Our target is a post-SET domain-containing protein from an unclassified member of the Lavidaviridae, and our binder is a nanobody of 123 residues, numbered sequentially along its chain.

The target sequence: MRLVDVKPSTSKGKKYMAKFCECDGESKCKGKLVHFGLAGSQTYLDHHDKVKRENYLKRHAKNENWNNPMSRGALSKWLLWGNSTSLNENIKEFKRKFDC

The starting nanobody: QVQLQESGGGLVQAGDSLRLSCAASGRTSNIFGMGWFRQAPGKEREFVAASDWTISYADSVKGRFTISRNNAKNTVYLQMNSLKPEDTAVYYCVAEVLLGEDDEDVQPFENYWGQGTQVTVSS

Structure prediction before any mutation:
Amino acid sequence: MRLVDVKPSTSKGKKYMAKFCECDGESKCKGKLVHFGLAGSQTYLDHHDKVKRENYLKRHAKNENWNNPMSRGALSKWLLWGNSTSLNENIKEFKRKFDC
Amino acid sequence: QVQLQESGGGLVQAGDSLRLSCAASGRTSNIFGMGWFRQAPGKEREFVAASDWTISYADSVKGRFTISRNNAKNTVYLQMNSLKPEDTAVYYCVAEVLLGEDDEDVQPFENYWGQGTQVTVSS
Repeated sequence: MRLVDVKPSTSKGKKYMAKFCECDGESKCKGKLVHFGLAGSQTYLDHHDKVKRENYLKRHAKNENWNNPMSRGALSKWLLWGNSTSLNENIKEFKRKFDC
Repeated sequence: QVQLQESGGGLVQAGDSLRLSCAASGRTSNIFGMGWFRQAPGKEREFVAASDWTISYADSVKGRFTISRNNAKNTVYLQMNSLKPEDTAVYYCVAEVLLGEDDEDVQPFENYWGQGTQVTVSS
């Protein structure tokens, strides 16, 4: 699976949705939409607070599989609480790490 | 099931305009995006334009082509201006369709394709 887009979620209570496509058949995309992030919540993209980021990561690490790129926990961790406060930079890093 | 019916193709001269239409019928409530691909002889099918929650274009058509949708009619349009011979291709309509019921946070989808409409641009 490859990440092809991240947009505001169409699902009630969710902040974003990620569009994943299968790796083959460039002209034929089938895949999955994954809705993630709590609507109305503040993330590292918003507050830029490294201490809040560290606390989030500690709280979520034990119960989430951050190596499964299509899990909600991984998407939130890498995109909303990632190494950068820029969503676009976090998307680039995510794609380098997980895309086919 | 979703069926797609394309129209508006034809033969034109370089510099001319054409407007393609694609109407969706069937179980259209699950369509979340529509768009256009094209295939020239001997080449792979390539992306042209898409309209889902955003609008996107291939670099080769930006500024010349405009995609629009009428969601009430489940119809997508491609306005093609300043046509060039390299735009010659079969143009395919595509619909992105959610499969099954809305599951909590993960929604599988597939593409449905039209039969294509020929656009030929002579020099």

At the start, CDR3 made most of the contacts. Its Asp105, Gln107 and Phe109 formed backbone hydrogen bonds with a target strand, at His35, Leu33 and Gly31. Nearby, CDR2 met the target's Lys7, Thr10 and Met17, while the framework leaned on Ser27 and Lys28. Acidic binder residues paired with the target's Lys7, Lys14, Lys19 and Arg72.

Each effect I describe was judged from a predicted interface, so structures and outcomes alike were computed, not measured.

## Step 1: V106A

We began in CDR3, where Val106 rested against the target's Lys32 and Val34. According to the prediction, the V106A variant bound worse than the starting design, and it was dropped. No reliable binding position emerged. Alanine was probably too small to cover that patch as the branched valine had.

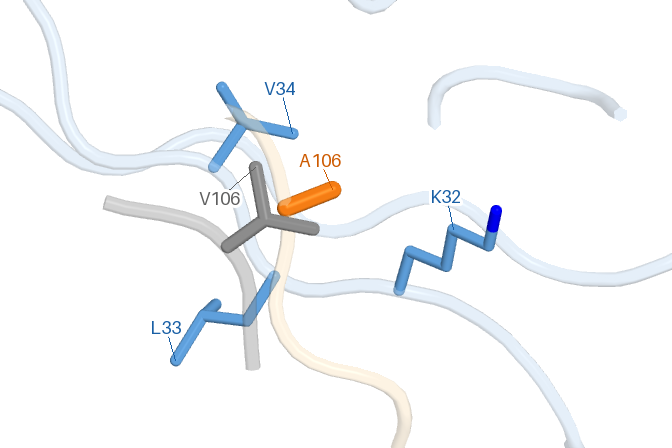
V106A beside target Lys32, Leu33 and Val34, with the old side chain gray, the new one orange and target residues blue, as in all the close-ups. Throughout, dashed lines are the polar contacts of just the one model drawn; some don't hold up in repeat predictions, and the text doesn't count them.

## Step 2: F109I and E110F

The binder's Phe109 lay against the target's Lys19 and the stretch from Cys29 to Leu33, while Glu110 touched Lys30. With F109I and E110F, the nanobody was a far weaker predicted binder, so the starting design stayed. The model could not place it confidently. Losing either the broad ring or the acid near a lysine might have been responsible.

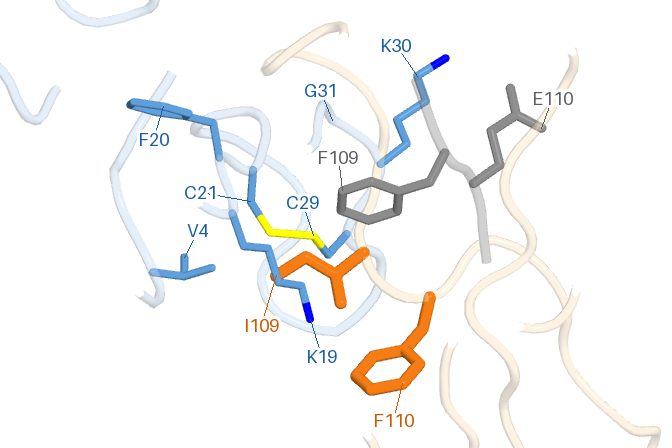
F109I and E110F overlaid on the earlier pose, near target Lys19, Cys21, Lys30 and Gly31.

## Step 3: W53V and Q107E

In CDR2, Trp53 covered the target's Lys7, Thr10 and Met17. In CDR3, Gln107 hydrogen-bonded to His35 and the Leu33 backbone. Predicted binding by the W53V, Q107E variant surpassed that of the start, and both substitutions were carried forward.

Valine touched the same residues as tryptophan, and glutamate kept those hydrogen bonds. The binder's Asp102 also gained a salt bridge to target Lys32. Extra negative charge may have suited this lysine-rich surface, or a smaller residue may have seated CDR2 better; we cannot separate the two.

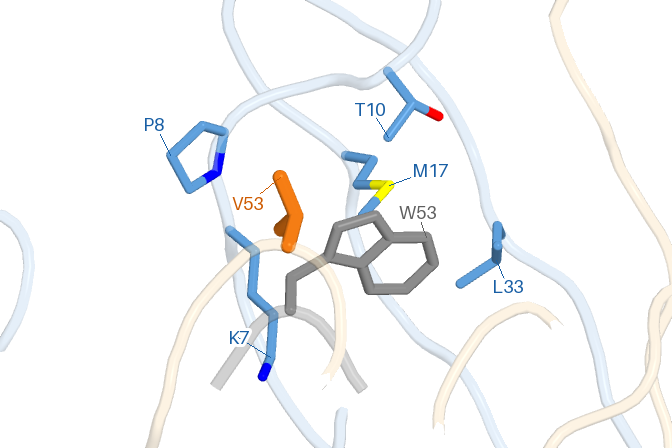
W53V with target Lys7, Pro8, Thr10 and Met17.

## Step 4: E110G

Here the binder's Glu110 only grazed the target's Cys29 and Lys30. The computation placed E110G far below the best design so far, and glutamate stayed. There was no dependable pose, and such light contact hardly explains the drop. Glycine may have loosened the loop, besides removing a charge near Lys30.

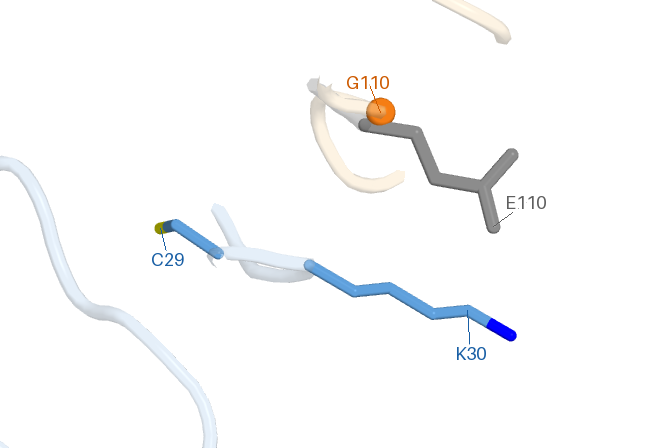
E110G overlaid on the earlier pose, beside target Cys29 and Lys30.

## Step 5: D52T and F109H

The binder's Asp52 formed a salt bridge with target Lys7, and Phe109 sat among Lys19, Cys29 and Gly31 to Leu33. According to the prediction, the D52T, F109H variant bound far worse than the best design so far and was discarded. Its placement was uncertain. Threonine gave up a charge and histidine offered a smaller, more polar ring, and either could have mattered.

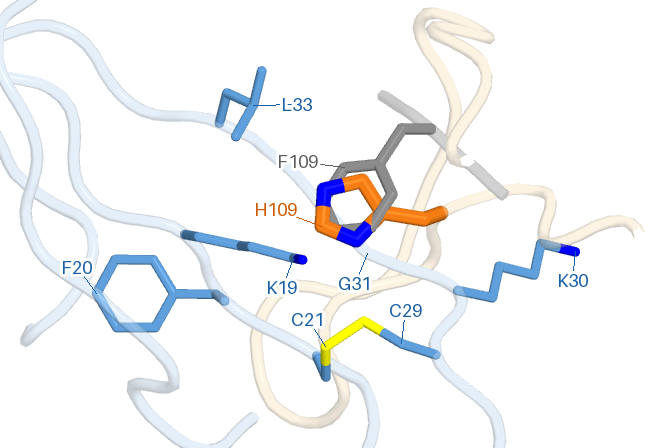
F109H overlaid on the earlier pose, among target Lys19, Cys21, Gly31 and Leu33.

## Step 6: D105N and F109H

This time F109H came with D105N, at an aspartate that bridged to the target's Arg72 and bonded to the His35 backbone. As a variant of the best design so far, this was expected to be a much weaker binder, and it was not kept. Again no clear pose formed. Asparagine cannot make a salt bridge, but the histidine shared with the previous step was just as plausible a cause.

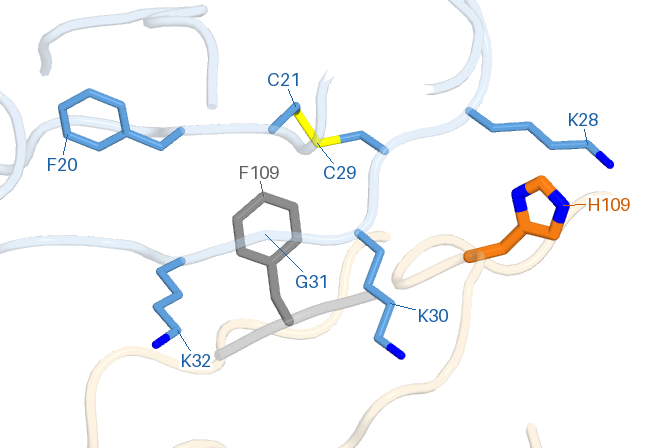
F109H overlaid on the earlier pose, with target Phe20, Cys21 and Lys28 to Lys32.

## Step 7: D105L and F109I

The same binder positions, one facing target Arg72 and the other beside Gly31, now took aliphatic side chains. Modelled binding by the D105L, F109I variant trailed far behind the best design so far, which stood. The complex was unresolved. Leucine offered arginine no charge partner, and isoleucine lacked a flat face, though neither was tested alone.

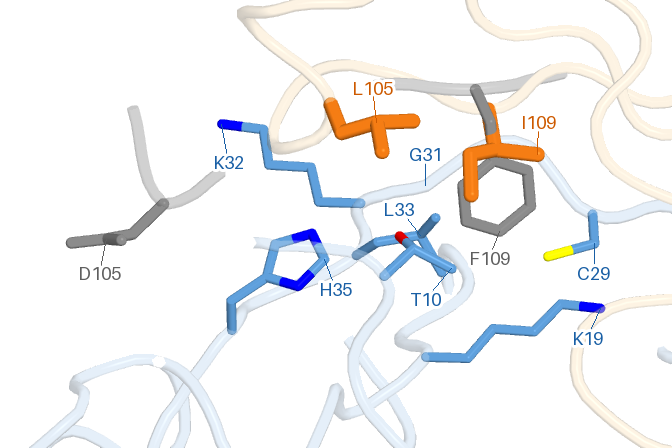
F109I and D105L overlaid on the earlier pose, near target Lys19, Gly31, Leu33 and His35.

## Step 8: P108I and F109W

The binder's Pro108 brushed the target's Gly31 and Lys32, next to the extensive contacts of Phe109. The computation placed P108I with F109W above the best design so far, and both were adopted.

Tryptophan kept the phenylalanine's contacts, reached target Cys21 and added a hydrogen bond to the Phe20 backbone. Isoleucine hardly touched the target. A larger ring with a hydrogen-bond donor is the tempting explanation, but removing proline could also have let the loop settle differently.

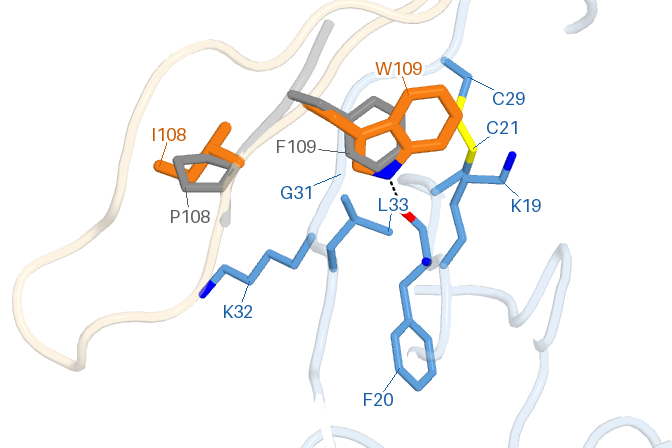
F109W and P108I with target Lys19, Phe20, Cys21, Gly31 and Leu33.

## Step 9: V53P and S56Q

Back in CDR2, Val53 lay against the target's Lys7 and Thr10, and Ser56 just reached Lys7. According to the prediction, the V53P, S56Q variant bound worse than the best design so far, so neither stayed. Proline held only Thr10, glutamine skimmed Asp5 and Lys7, and the binder's Thr54 lost its hydrogen bond to Lys7. A poorer hold on that lysine was the likely cost.

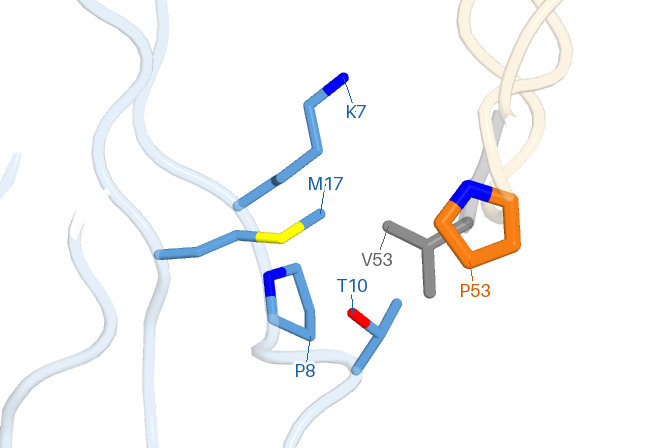
V53P beside target Lys7, Pro8, Thr10 and Met17.

## Step 10: E107Y and W109N

The binder's Glu107 bonded to the target's Leu33 and His35, while Trp109 spanned the site between Lys19, Cys21 and Gly31. With E107Y and W109N, the nanobody was a far weaker predicted binder than the best design so far and was set aside. No trustworthy arrangement was found. Asparagine presumably left much of the tryptophan's space empty, and tyrosine may have crowded the strand.

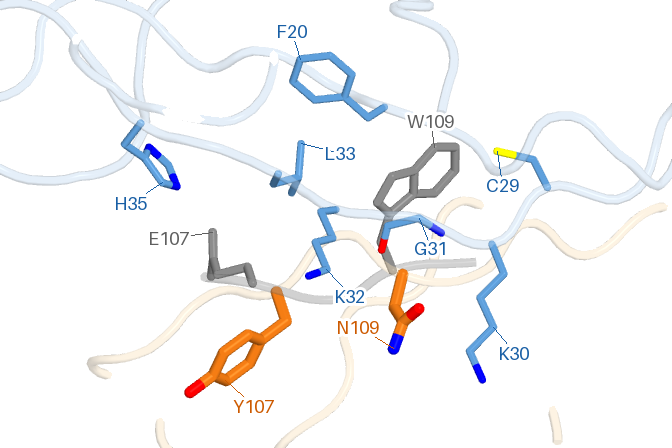
W109N and E107Y overlaid on the earlier pose, near target Phe20, Gly31, Leu33 and His35.

## Step 11: F32L and I108K

In CDR1, Phe32 rested on the target's Leu33; in CDR3, Ile108 lay lightly against Lys30 and Gly31. Computed binding by the F32L, I108K variant fell short of the best design so far, and both were dropped. Leucine shifted to target Met17, and the new lysine lay against target Lys32. Despite new salt bridges elsewhere, uncovering Leu33 or bringing like charges together may have tipped the balance.

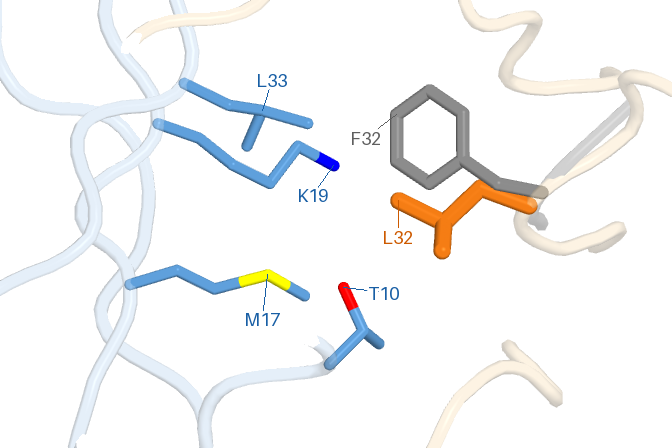
F32L with target Thr10, Met17, Lys19 and Leu33.

## Step 12: S56Q

Now S56Q came alone, at the binder serine on the fringe of target Lys7. The prediction placed it below the best design so far, and serine remained. As in step 9, glutamine grazed the target's Asp5 and Lys7, and the binder's Thr54 lost its bond to Lys7. So that loss did not require the proline; the longer side chain apparently disturbed its neighbour.

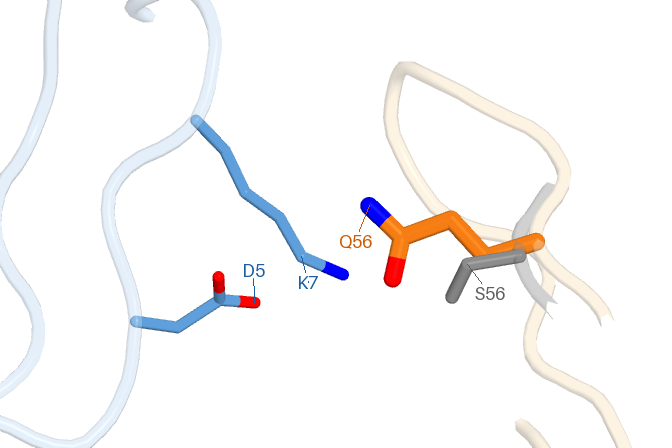
S56Q beside target Asp5 and Lys7.

## Step 13: E96G and L98P

Near the base of CDR3, Glu96 made a salt bridge to the target's Lys19, and Leu98 had faint contact with Leu33. According to the prediction, the E96G, L98P variant bound far worse than the best design so far and went no further. Its position was poorly defined. Besides removing the charge pair, these substitutions may have reshaped the loop, since glycine frees a backbone and proline constrains it.

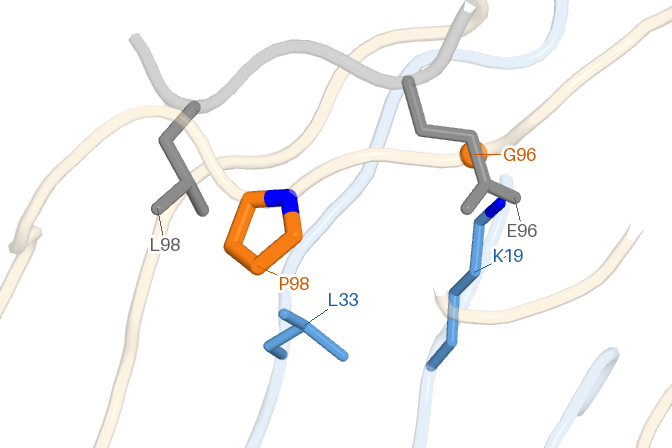
E96G and L98P with target Lys19 and Leu33.

## Step 14: D52W

The binder's Asp52 paired with target Lys7 but also sat close to the like-charged Asp5. As a variant of the best design so far, D52W was a stronger predicted binder, and it was carried forward.

Tryptophan spread across the target's Asp5, Lys7, Met17, Lys19 and Leu33, while the binder's Asp105 regained links to Lys14 and His35. Notice that a salt bridge was given up. Covering methionine, leucine and the nonpolar stems of the lysines, while relieving repulsion from Asp5, was probably worth more.

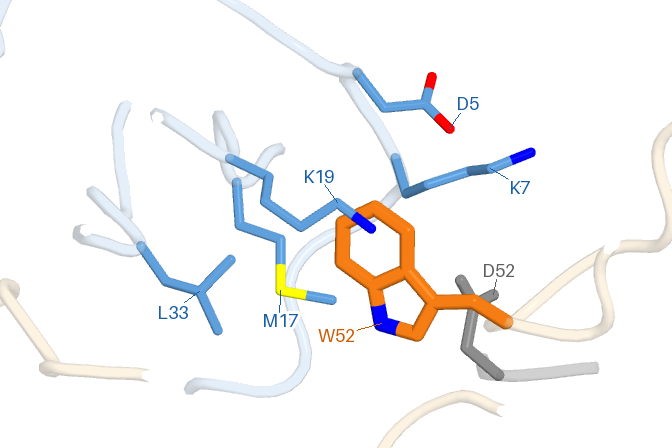
D52W among target Asp5, Lys7, Met17, Lys19 and Leu33.

## Step 15: E110D

The binder's Glu110 now lay against target Lys30, and E110D shortened it by one carbon. Predicted binding trailed that of the best design so far, so glutamate was retained. Aspartate still touched Lys30, but the binder's Asn111 lost a hydrogen bond to the target's Ser27 backbone. Together with step 4, this suggested that length or backbone preference mattered here, and that charge alone was not enough.

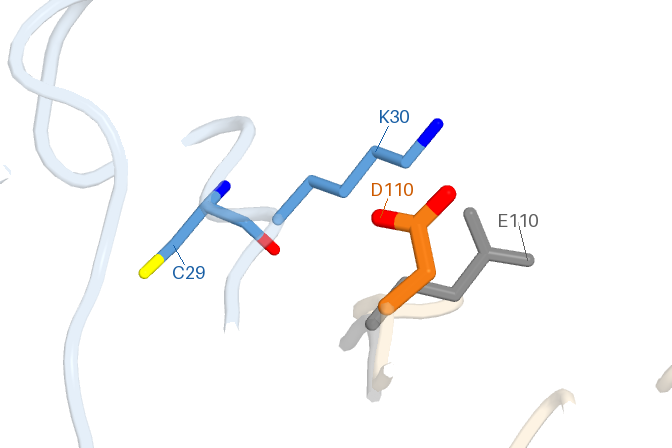
E110D beside target Cys29 and Lys30.

## Step 16: E104I

The binder's Glu104 made only glancing contact with target Arg72. The computation placed E104I about level with the best design so far, which was kept unchanged. Isoleucine touched Arg72 just as lightly. Since an acid and a hydrophobic residue fared alike, this side chain probably contributed little.

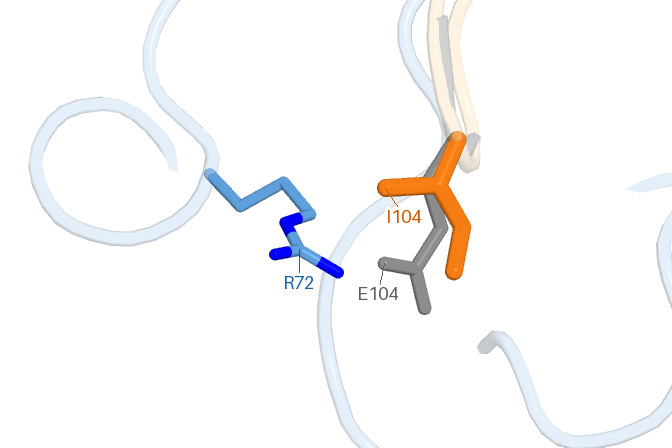
E104I near target Arg72.

## Step 17: E104T and D105S

Next to the lightly engaged Glu104, the binder's Asp105 formed salt bridges with the target's Lys14 and Arg72. According to the prediction, the E104T, D105S variant bound worse than the best design so far and was dropped. Threonine skimmed target Ser11. Serine kept the His35 backbone bond and hydrogen-bonded to Arg72, but both salt bridges were gone. Given the tolerance at 104, that lost charge pairing was the likelier cause.

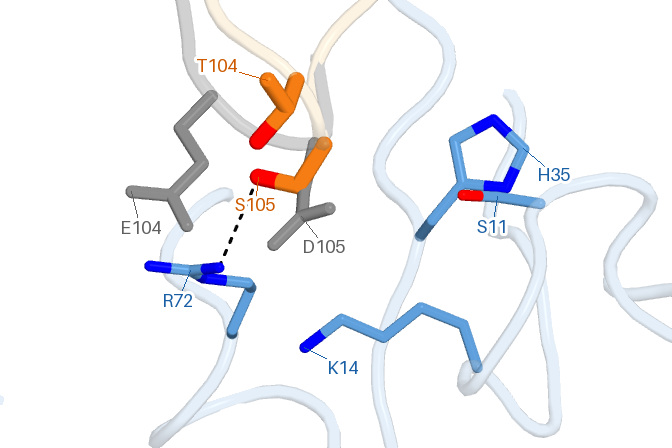
D105S and E104T with target Ser11, Lys14, His35 and Arg72.

## Step 18: E96A and N111Y

The binder's Glu96 paired with target Lys19, and Asn111 hydrogen-bonded to the backbone of Ser27 and Cys29. With E96A and N111Y, the nanobody was a weaker predicted binder than the best design so far, and neither was kept. Alanine made no steady contact. Tyrosine reached Lys19 and kept a backbone bond to Cys29, but let go of Ser27 and Lys28. Its new hydrogen bond apparently could not repay the combined losses.

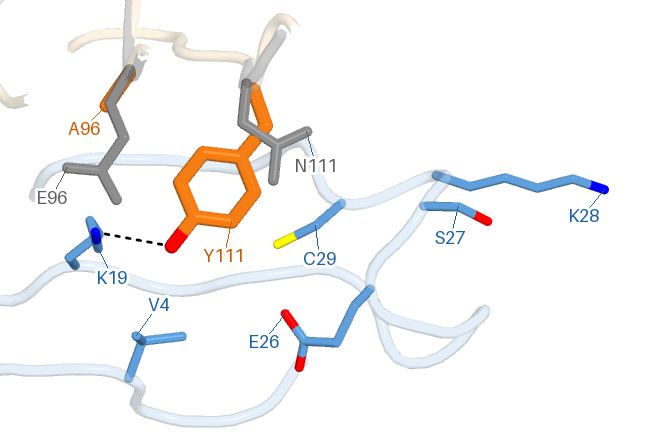
N111Y and E96A near target Lys19, Ser27, Lys28 and Cys29.

## Step 19: V106D and N111M

The binder's Val106 covered the target's Lys32 and Val34, while Asn111 held Ser27 to Cys29. Modelled binding by the V106D, N111M variant trailed that of the best design so far, which stayed. Aspartate left Lys32 and bridged to Arg72, while the binder's Asp105 lost its links to Lys14 and His35. Methionine kept only Cys29. The adjacent acids may have competed, and methionine could not supply asparagine's side-chain hydrogen bonds.

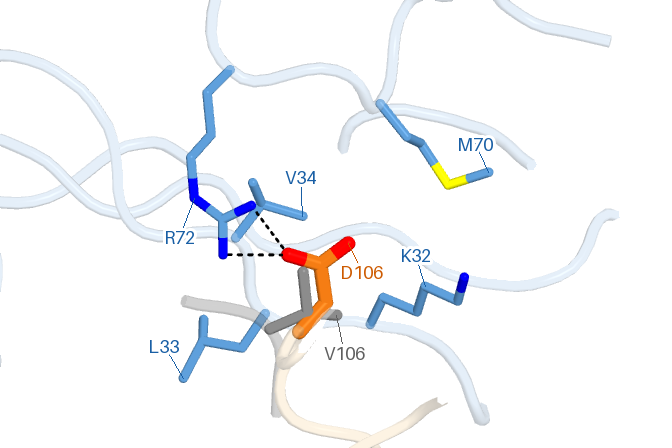
V106D with target Lys32, Val34, Met70 and Arg72.

## What this target wants

The best design overall came from step 14 and carried D52W, W53V, Q107E, P108I and F109W. Its predicted binding was far better than the start's, although the modelled interface was only moderately confident.

The final sequence: QVQLQESGGGLVQAGDSLRLSCAASGRTSNIFGMGWFRQAPGKEREFVAASWVTISYADSVKGRFTISRNNAKNTVYLQMNSLKPEDTAVYYCVAEVLLGEDDEDVEIWENYWGQGTQVTVSS

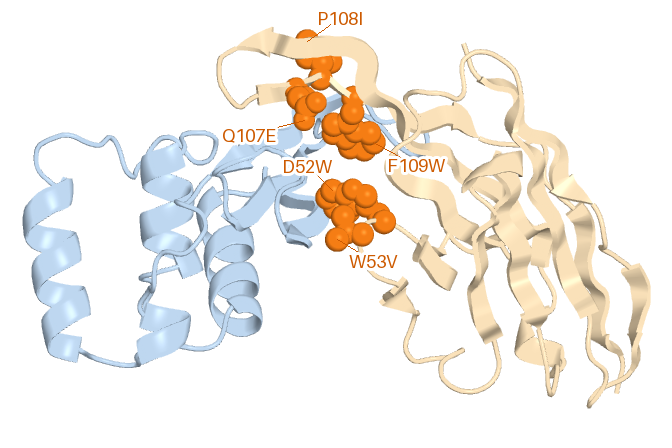
The final complex, with the target pale blue, the binder pale orange and side chains that differ from the start as orange spheres.

The predictions favored a CDR3 bonded along the target's backbone from Cys29 to His35, supported by two large aromatics. Binder Trp52 covered the patch around target Met17 and Leu33, and Trp109 reached Phe20 and Cys21. Every variant with a smaller residue than phenylalanine at 109 fared far worse, though each carried a second substitution.

They also favored well-placed acids: binder Asp105 facing target Lys14 and Arg72, Glu96 facing Lys19, and Glu110 beside Lys30. Glu107 suited the bond to His35, valine at 106 suited Lys32 and Val34, and asparagine at 111 suited the exposed backbone of Ser27 and Cys29. Of these, only 106 and 110 were tested singly. Binder position 104 seemed tolerant.

What to avoid, by these predictions, was shrinking binder residues 106, 109 or 110, putting glutamine at 56, and adding acid indiscriminately. Beside the target's Asp5, broad nonpolar contact did better than a salt bridge.